Changing a minibinder against an archaeal SCP2 domain

The target is the SCP2 sterol-binding domain-containing protein from a Nitrososphaeria archaeon.

Target sequence: MMISELLSILKKIVEDVNSDYVTKKILPSESLVIELRATDDGSVYYVEIGGNGLRILDKFEGQPESIIISNSENLVKLLKGELDPVKAFFFGKVKVEGSLDIAYILHERFKDYQRVRRL

Starting binder: SERRELEEDALAALFALLLEKGAKPGDIRSVRFNDDDTATFRFKGRTYTVPAPLDLDYEELEDEVRNNPFLREFEFTDEEIRELYDAIQRLKRQ

Backbone model:
Amino acid sequence: MMISELLSILKKIVEDVNSDYVTKKILPSESLVIELRATDDGSVYYVEIGGNGLRILDKFEGQPESIIISNSENLVKLLKGELDPVKAFFFGKVKVEGSLDIAYILHERFKDYQRVRRL
Amino acid sequence: SERRELEEDALAALFALLLEKGAKPGDIRSVRFNDDDTATFRFKGRTYTVPAPLDLDYEELEDEVRNNPFLREFEFTDEEIRELYDAIQRLKRQ
């Protein structure tokens, strides 16, 4: 069974952030959930972000703070820092439902991580 | 196309600066590029037009930022105008 590149990168980010005390400290103190929705294969991933780290959730019945919707390729590029989120949002490469402000804040907090960790 | 990428990248640099100055991502909508080297978008329900790709000499960019009905409301500092100019020059060299 092939694991999608998107899921593989999410798992790598979760592992790296959870193992690195300094990177954990940039996370928001209150927990929140972001949904990633891949339009090309219908995959949906919920990521819990807060306090003590990151976690990919198997199920989530609440309301995510933001839902980021695109094809898998663009979501992968976004997570790797290869796609500018401002360009992606305003020129239609991703759609964001829910809090745009939260999505932007999370991106800004993870810029240093992406630069240092080389995803 | 290469021209369209520059147009998008330059406008994204402008939008990133507006977000730093207090605009919300949801304030900016319906972006389109026109045949006359301008881009039109909605900001808080009103329609505005700026040059695209903002490939202007420094003095021209400063004049546009200070006089454009939309951009002048953000009261860009000289440093912010320099940052925008430098960002666009870097995009041209890619």

All structures and binding changes here are computed by a model rather than measured.

Round 1. In which direction does E8K push binding relative to the starting binder, our first reference?

Prediction: Nowhere; it stays about level. Glu8, in the binder's first helix, packs against target Phe91. Lysine keeps that contact and also touches target Lys87, while binder Val31 picks up target Phe90. Since reversing the charge matters so little, the side chain's flexible carbon stem may be what counts. The change is not kept.

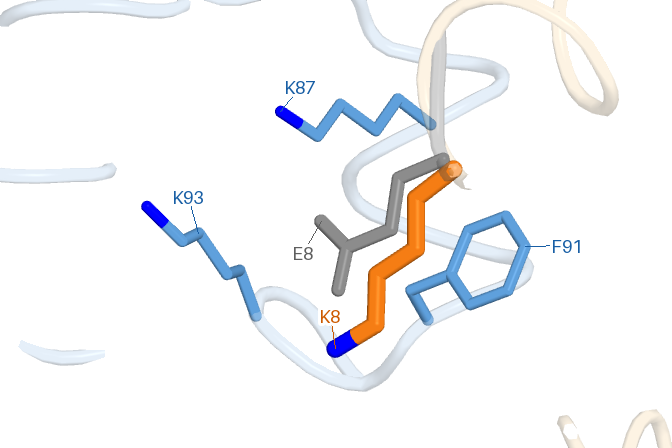
E8K near target Lys87, Phe91 and Lys93, with the old side chain gray, the new one orange and target residues blue. Dashes in these pictures mark polar contacts in a single prediction; the text follows the consensus of the predictions, so the two can differ.

Round 2. True or false: compared with the reference, A16L changes binding very little.

Prediction: False; binding deteriorates. Ala16, also in the first helix, only grazes target Val86. With leucine the model cannot place the binder reliably, perhaps because a bulky, branched group crowds this spot. Alanine stays.

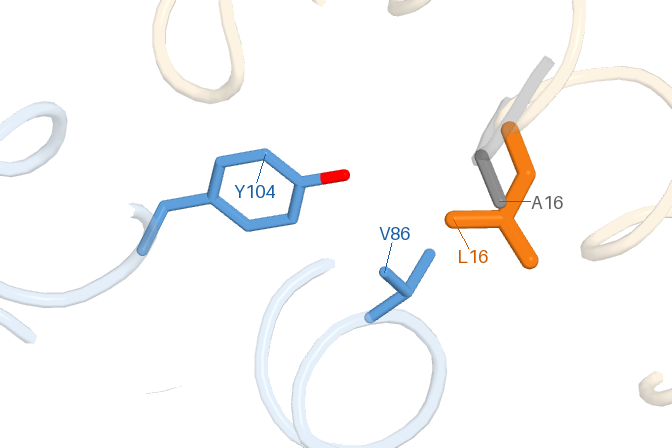
A16L near target Val86 and Tyr104.

Round 3. Should E8F be avoided?

Prediction: Yes, binding drops. A ring might seem a natural partner for target Phe91, but the complex becomes uncertain. Rigid phenylalanine may be unable to lie along that residue as glutamate and lysine do. The reference stands.

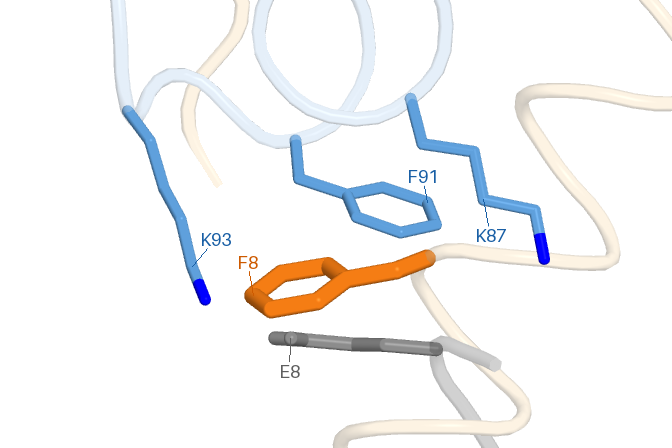
E8F near target Lys87, Phe91 and Lys93.

Round 4. Following E8D, how does the binder compare with the reference?

Prediction: It binds worse, with no dependable docking arrangement. Aspartate keeps the charge but is one carbon shorter, which plausibly leaves less stem to cover target Phe91 and brings the carboxylate closer to the ring. Glu8 remains.

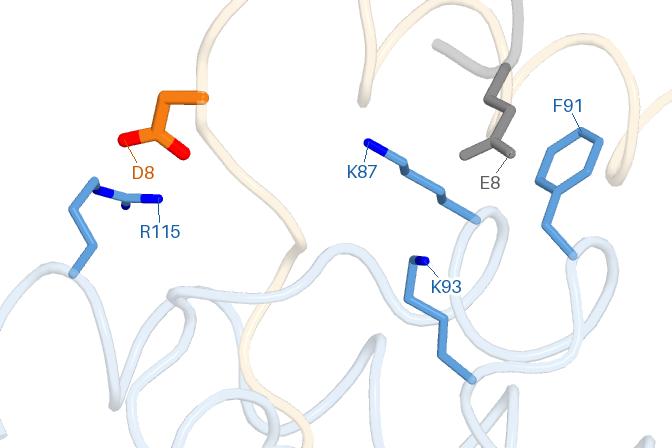
E8D overlaid on the earlier design's pose, near target Lys87, Phe91, Lys93 and Arg115.

Round 5. If you tried L11K, what outcome for binding would you anticipate?

Prediction: A decline. Leu11, in the binder's first helix, lies against target Phe91, and with lysine the model finds no convincing complex. Putting a charge into this nonpolar contact is probably costly, so leucine is retained.

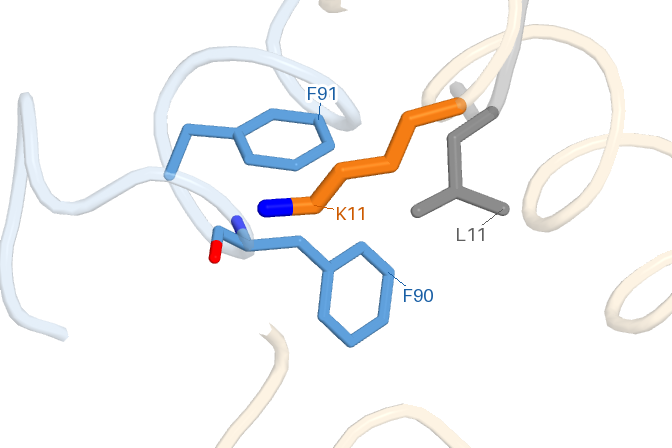
L11K overlaid on the earlier design's pose, near target Phe90 and Phe91.

Round 6. Would G26S leave the binder binding any differently from the reference?

Prediction: Yes, much more strongly. Gly26, in a binder loop, barely reaches target Leu100. Serine hydrogen-bonds to target Asp101 through both its backbone and its side chain. Elsewhere, binder Ala12 and Phe15 gain contact with target Phe91, and Ala12 leaves target Lys87. A small hydroxyl donor suits a carboxylate and likely anchors the loop. This design becomes the reference.

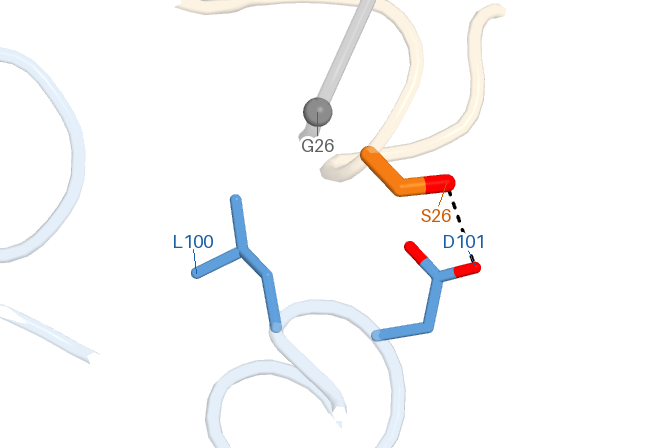
G26S near target Leu100 and Asp101.

Round 7. In which direction does I28V push binding?

Prediction: Downward. Ile28, a binder loop residue, rests on target Phe90. Valine is similarly nonpolar but one carbon smaller, and it hardly touches the ring. The contact seems to need isoleucine's reach, and the reference keeps it.

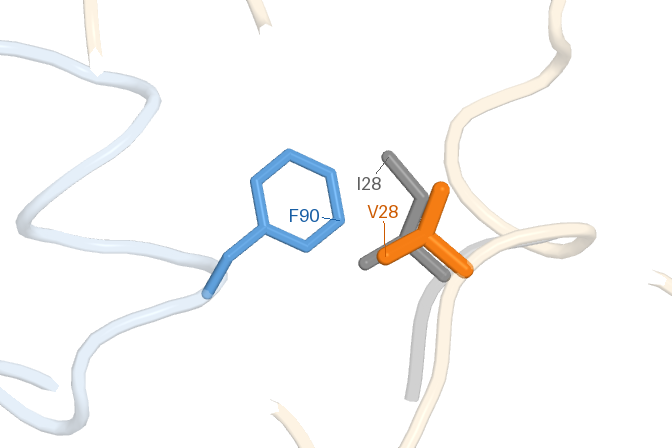
I28V near target Phe90.

Round 8. True or false: compared with the reference, P25T changes binding very little.

Prediction: False; binding deteriorates sharply. Pro25, in the binder loop, packs against target Phe90, Asp101 and Tyr104. Threonine leaves the binder's placement in doubt. Its short, partly polar side chain is probably a poor match for the aromatic rings, and the change is dropped.

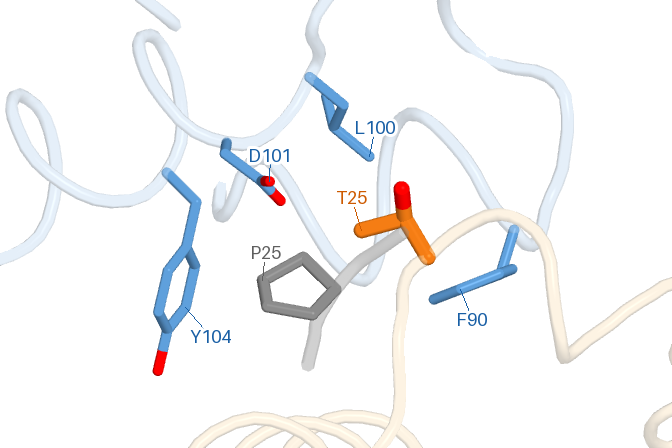
P25T near target Phe90, Leu100, Asp101 and Tyr104.

Round 9. Should A12M be avoided?

Prediction: Yes, binding drops steeply. In the reference, Ala12 of the first helix sits against target Val86 and Phe91. Methionine yields no trustworthy complex, suggesting that the helix lies too close to the target here to admit a long side chain. Alanine stays.

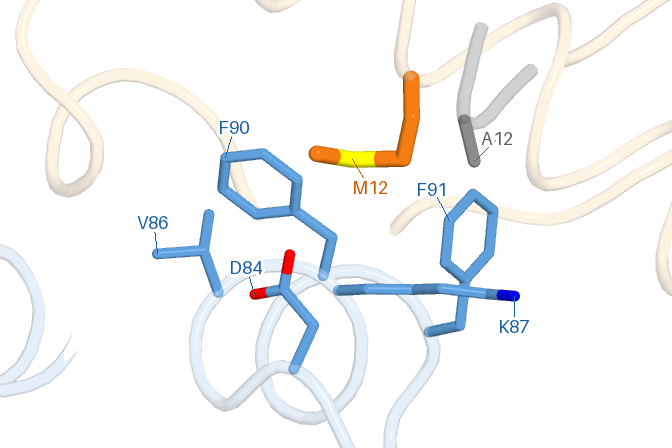
A12M near target Asp84, Val86, Lys87, Phe90 and Phe91.

Round 10. Following E8N, how does the binder compare with the reference?

Prediction: It binds far worse, and the model cannot settle how it docks. Like aspartate, asparagine is short and polar, so it may fail to reproduce the packing of Glu8 on target Phe91. Length and flexibility again look more important than charge. The reference is unchanged.

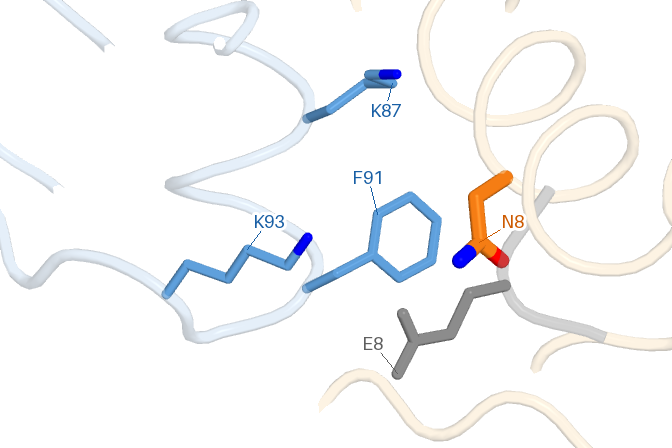
E8N near target Lys87, Phe91 and Lys93.

Round 11. If you tried F15H, what outcome for binding would you anticipate?

Prediction: A large decline. Phe15, in the binder's first helix, contacts target Val86 and Phe91 in the reference. Histidine offers a smaller, more polar ring, and the modelled complex becomes unreliable. This patch apparently needs a more hydrophobic partner, and Phe15 remains.

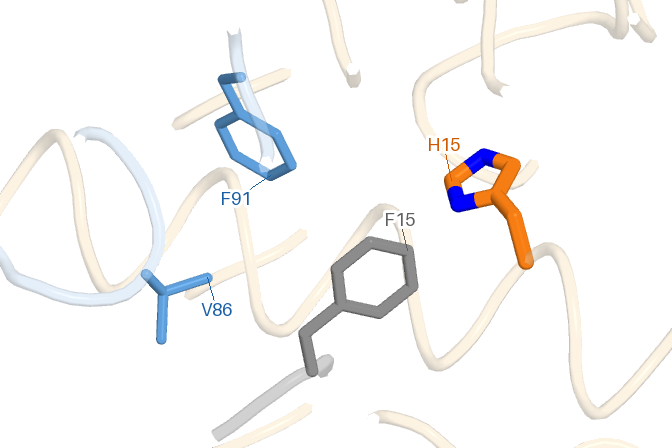
F15H overlaid on the earlier design's pose, near target Val86 and Phe91.

Round 12. Would L11I leave the binder binding any differently from the reference?

Prediction: No, essentially no differently. Isoleucine packs on target Phe91 just as leucine does. Taken with the lysine result, this suggests that position 11 needs nonpolar bulk but tolerates different branching. Leucine is kept.

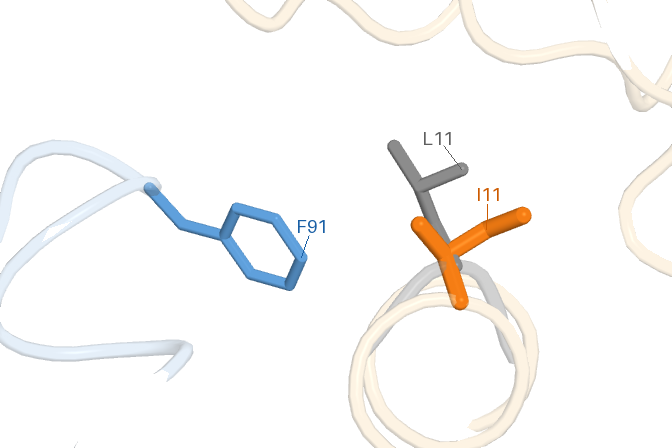
L11I near target Phe91.

Round 13. In which direction does P25M push binding?

Prediction: Upward. Proline touches target Phe90, Asp101 and Tyr104. Methionine keeps both aromatic contacts, extends to target Val86, Phe89 and Leu100, and makes a backbone hydrogen bond to Asp101. Its long, pliable, nonpolar side chain probably fills this hydrophobic site better.

Other contacts shift too. Binder Lys24 meets target Asp101, binder Glu5 forms a salt bridge with target Lys93, and binder Ala12 regains target Lys87, while Ala12 and Phe15 lose target Phe91. The new reference carries Met25 and Ser26.

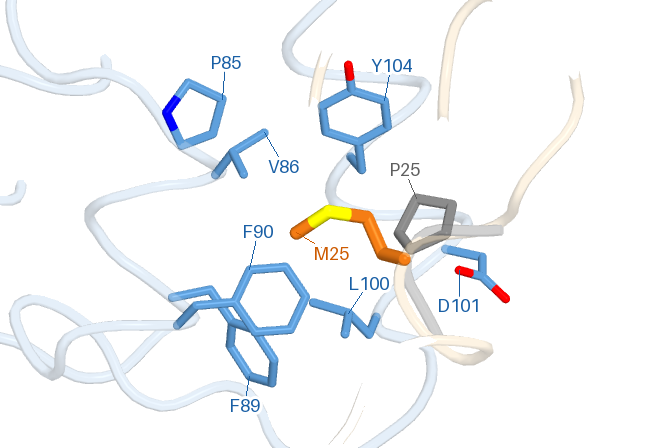
P25M near target Val86, Phe89, Phe90, Leu100, Asp101 and Tyr104.

Round 14. True or false: compared with the reference, M25Q changes binding very little.

Prediction: False; binding deteriorates greatly. Glutamine still touches target Phe89 and Leu100 and hydrogen-bonds to the backbone of target Gly98 and Leu100, but it gives up methionine's contacts with Val86, Phe90, Asp101 and Tyr104. Binder Glu5, Phe15 and Leu19 also lose target Lys93, Val86 and Tyr104, respectively. At similar length, new hydrogen bonds seem unable to replace nonpolar packing. Met25 stays.

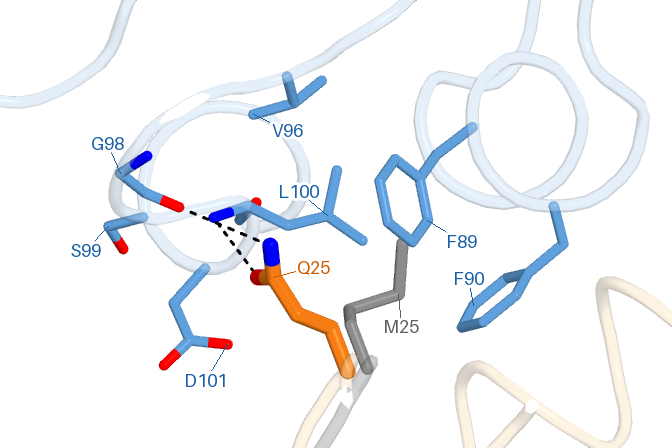
M25Q with the old binder overlaid on the new pose, near target Phe89, Phe90, Gly98, Leu100 and Asp101.

Round 15. Should S26G be avoided?

Prediction: Yes, binding falls a long way, and the binder's position becomes uncertain. Returning to glycine removes the hydroxyl that bonds to target Asp101 and may loosen the loop backbone that also bonds there. Serine thus appears important even with Met25 present, and it is retained.

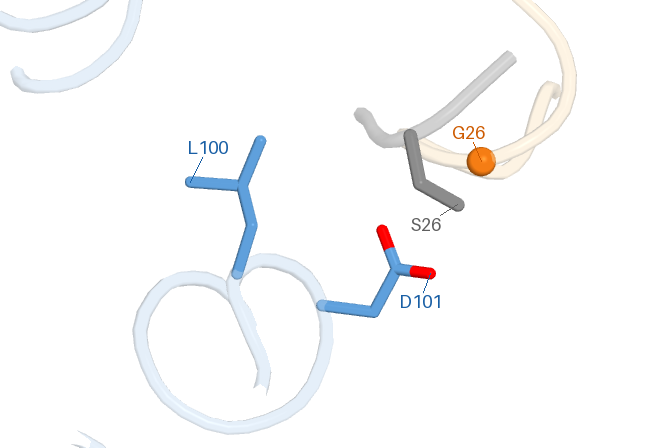
S26G overlaid on the earlier design's pose, near target Leu100 and Asp101.

Round 16. Following A16N, how does the binder compare with the reference?

Prediction: It binds better. Ala16 has no consistent target contact in the reference, whereas asparagine hydrogen-bonds to target Asp84 and packs against target Val86. Binder Glu5 loses its salt bridge to target Lys93, and binder Ala12 loses target Val86. A compact amide may suit this partly polar spot better than leucine does, though the contacts alone do not establish the cause. Asn16 joins the reference.

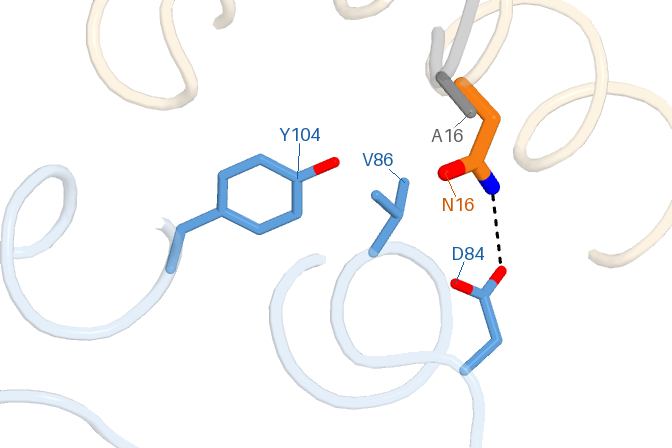
A16N near target Asp84, Val86 and Tyr104.

Round 17. If you tried R82E, what outcome for binding would you anticipate?

Prediction: Essentially no change. Position 82 lies in the binder's fourth helix, where neither arginine nor glutamate makes lasting contact with the target. That probably explains why the charge reversal goes unnoticed. It is not carried forward.

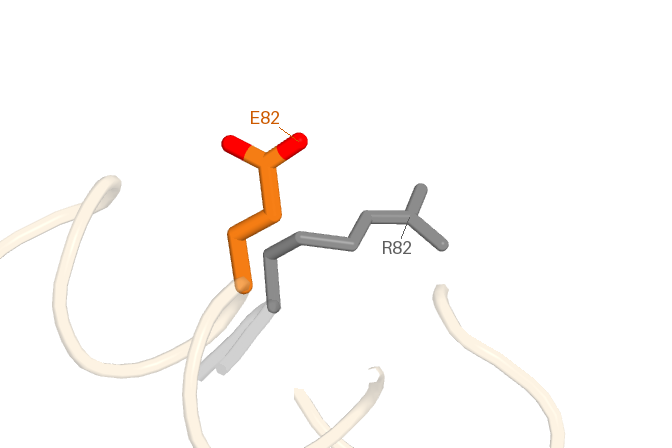
R82E, with no target residue close enough to be drawn.

Round 18. Would N16G leave the binder binding any differently from the reference?

Prediction: No, essentially no differently. Glycine loses both the hydrogen bond to target Asp84 and the packing on target Val86, so those contacts appear dispensable. They cannot explain why asparagine outperforms alanine while glycine matches asparagine. Asn16 stays.

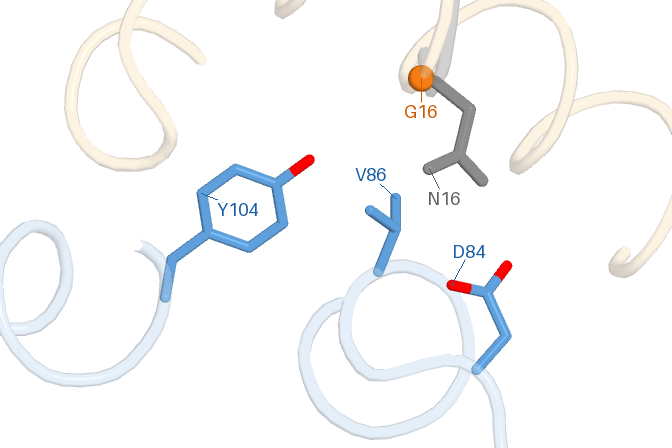
N16G near target Asp84, Val86 and Tyr104.

Round 19. In which direction does I28G push binding?

Prediction: Steeply downward. Glycine removes the side chain that covers target Phe90, and no reliable complex emerges. Extra loop flexibility may contribute, but the valine result also points to a need for nonpolar reach. Ile28 is kept.

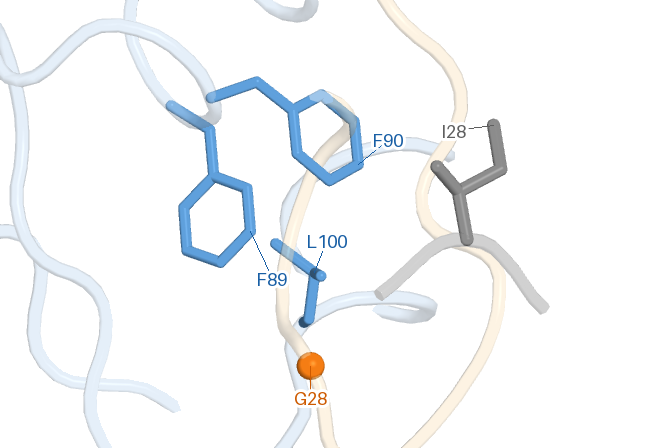
I28G overlaid on the earlier design's pose, near target Phe89, Phe90 and Leu100.

The best design overall combines A16N, P25M and G26S. It has a confidently modelled interface and is predicted to bind far better than the starting binder.

Final binder: SERRELEEDALAALFNLLLEKGAKMSDIRSVRFNDDDTATFRFKGRTYTVPAPLDLDYEELEDEVRNNPFLREFEFTDEEIRELYDAIQRLKRQ

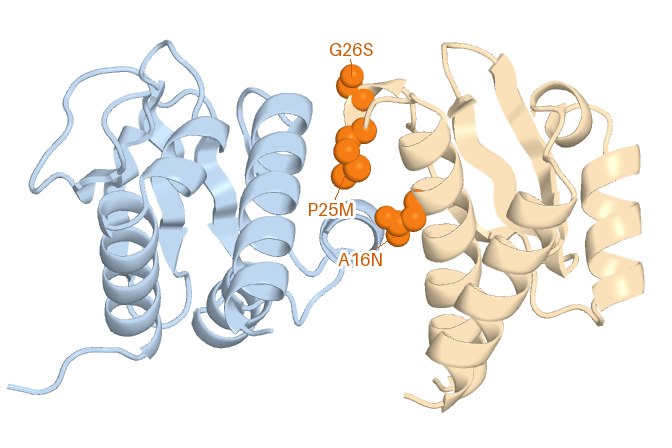
The whole final complex, with the target pale blue, the binder pale orange and the side chains changed by A16N, P25M and G26S as orange spheres.

Against this target, the predictions favor nonpolar packing on a patch rich in aromatic rings, with hydrogen bonds to Asp101 beside it. The binder loop does best with long, hydrophobic Met25 among target Val86, Phe89, Phe90, Leu100 and Tyr104, with Ser26 bonded to target Asp101, and with Ile28 reaching target Phe90. Threonine or glutamine at 25, glycine at 26, and anything tried that shortens 28 are disfavored.

Along the binder's first helix, the predictions favor long, flexible glutamate or lysine at 8 and leucine or isoleucine at 11, both facing target Phe91, along with small Ala12 and hydrophobic Phe15. They argue against short polar or aromatic side chains at 8, lysine at 11, methionine at 12 and histidine at 15. Position 16 accepts asparagine or glycine, while leucine fares poorly.

The final model also has binder Glu5 and Asp9 forming salt bridges with target Lys87, Leu19 on target Tyr104, Lys24 on target Asp101, and Val31 and Phe33 on target Phe91. These positions are never varied, so their importance remains untested.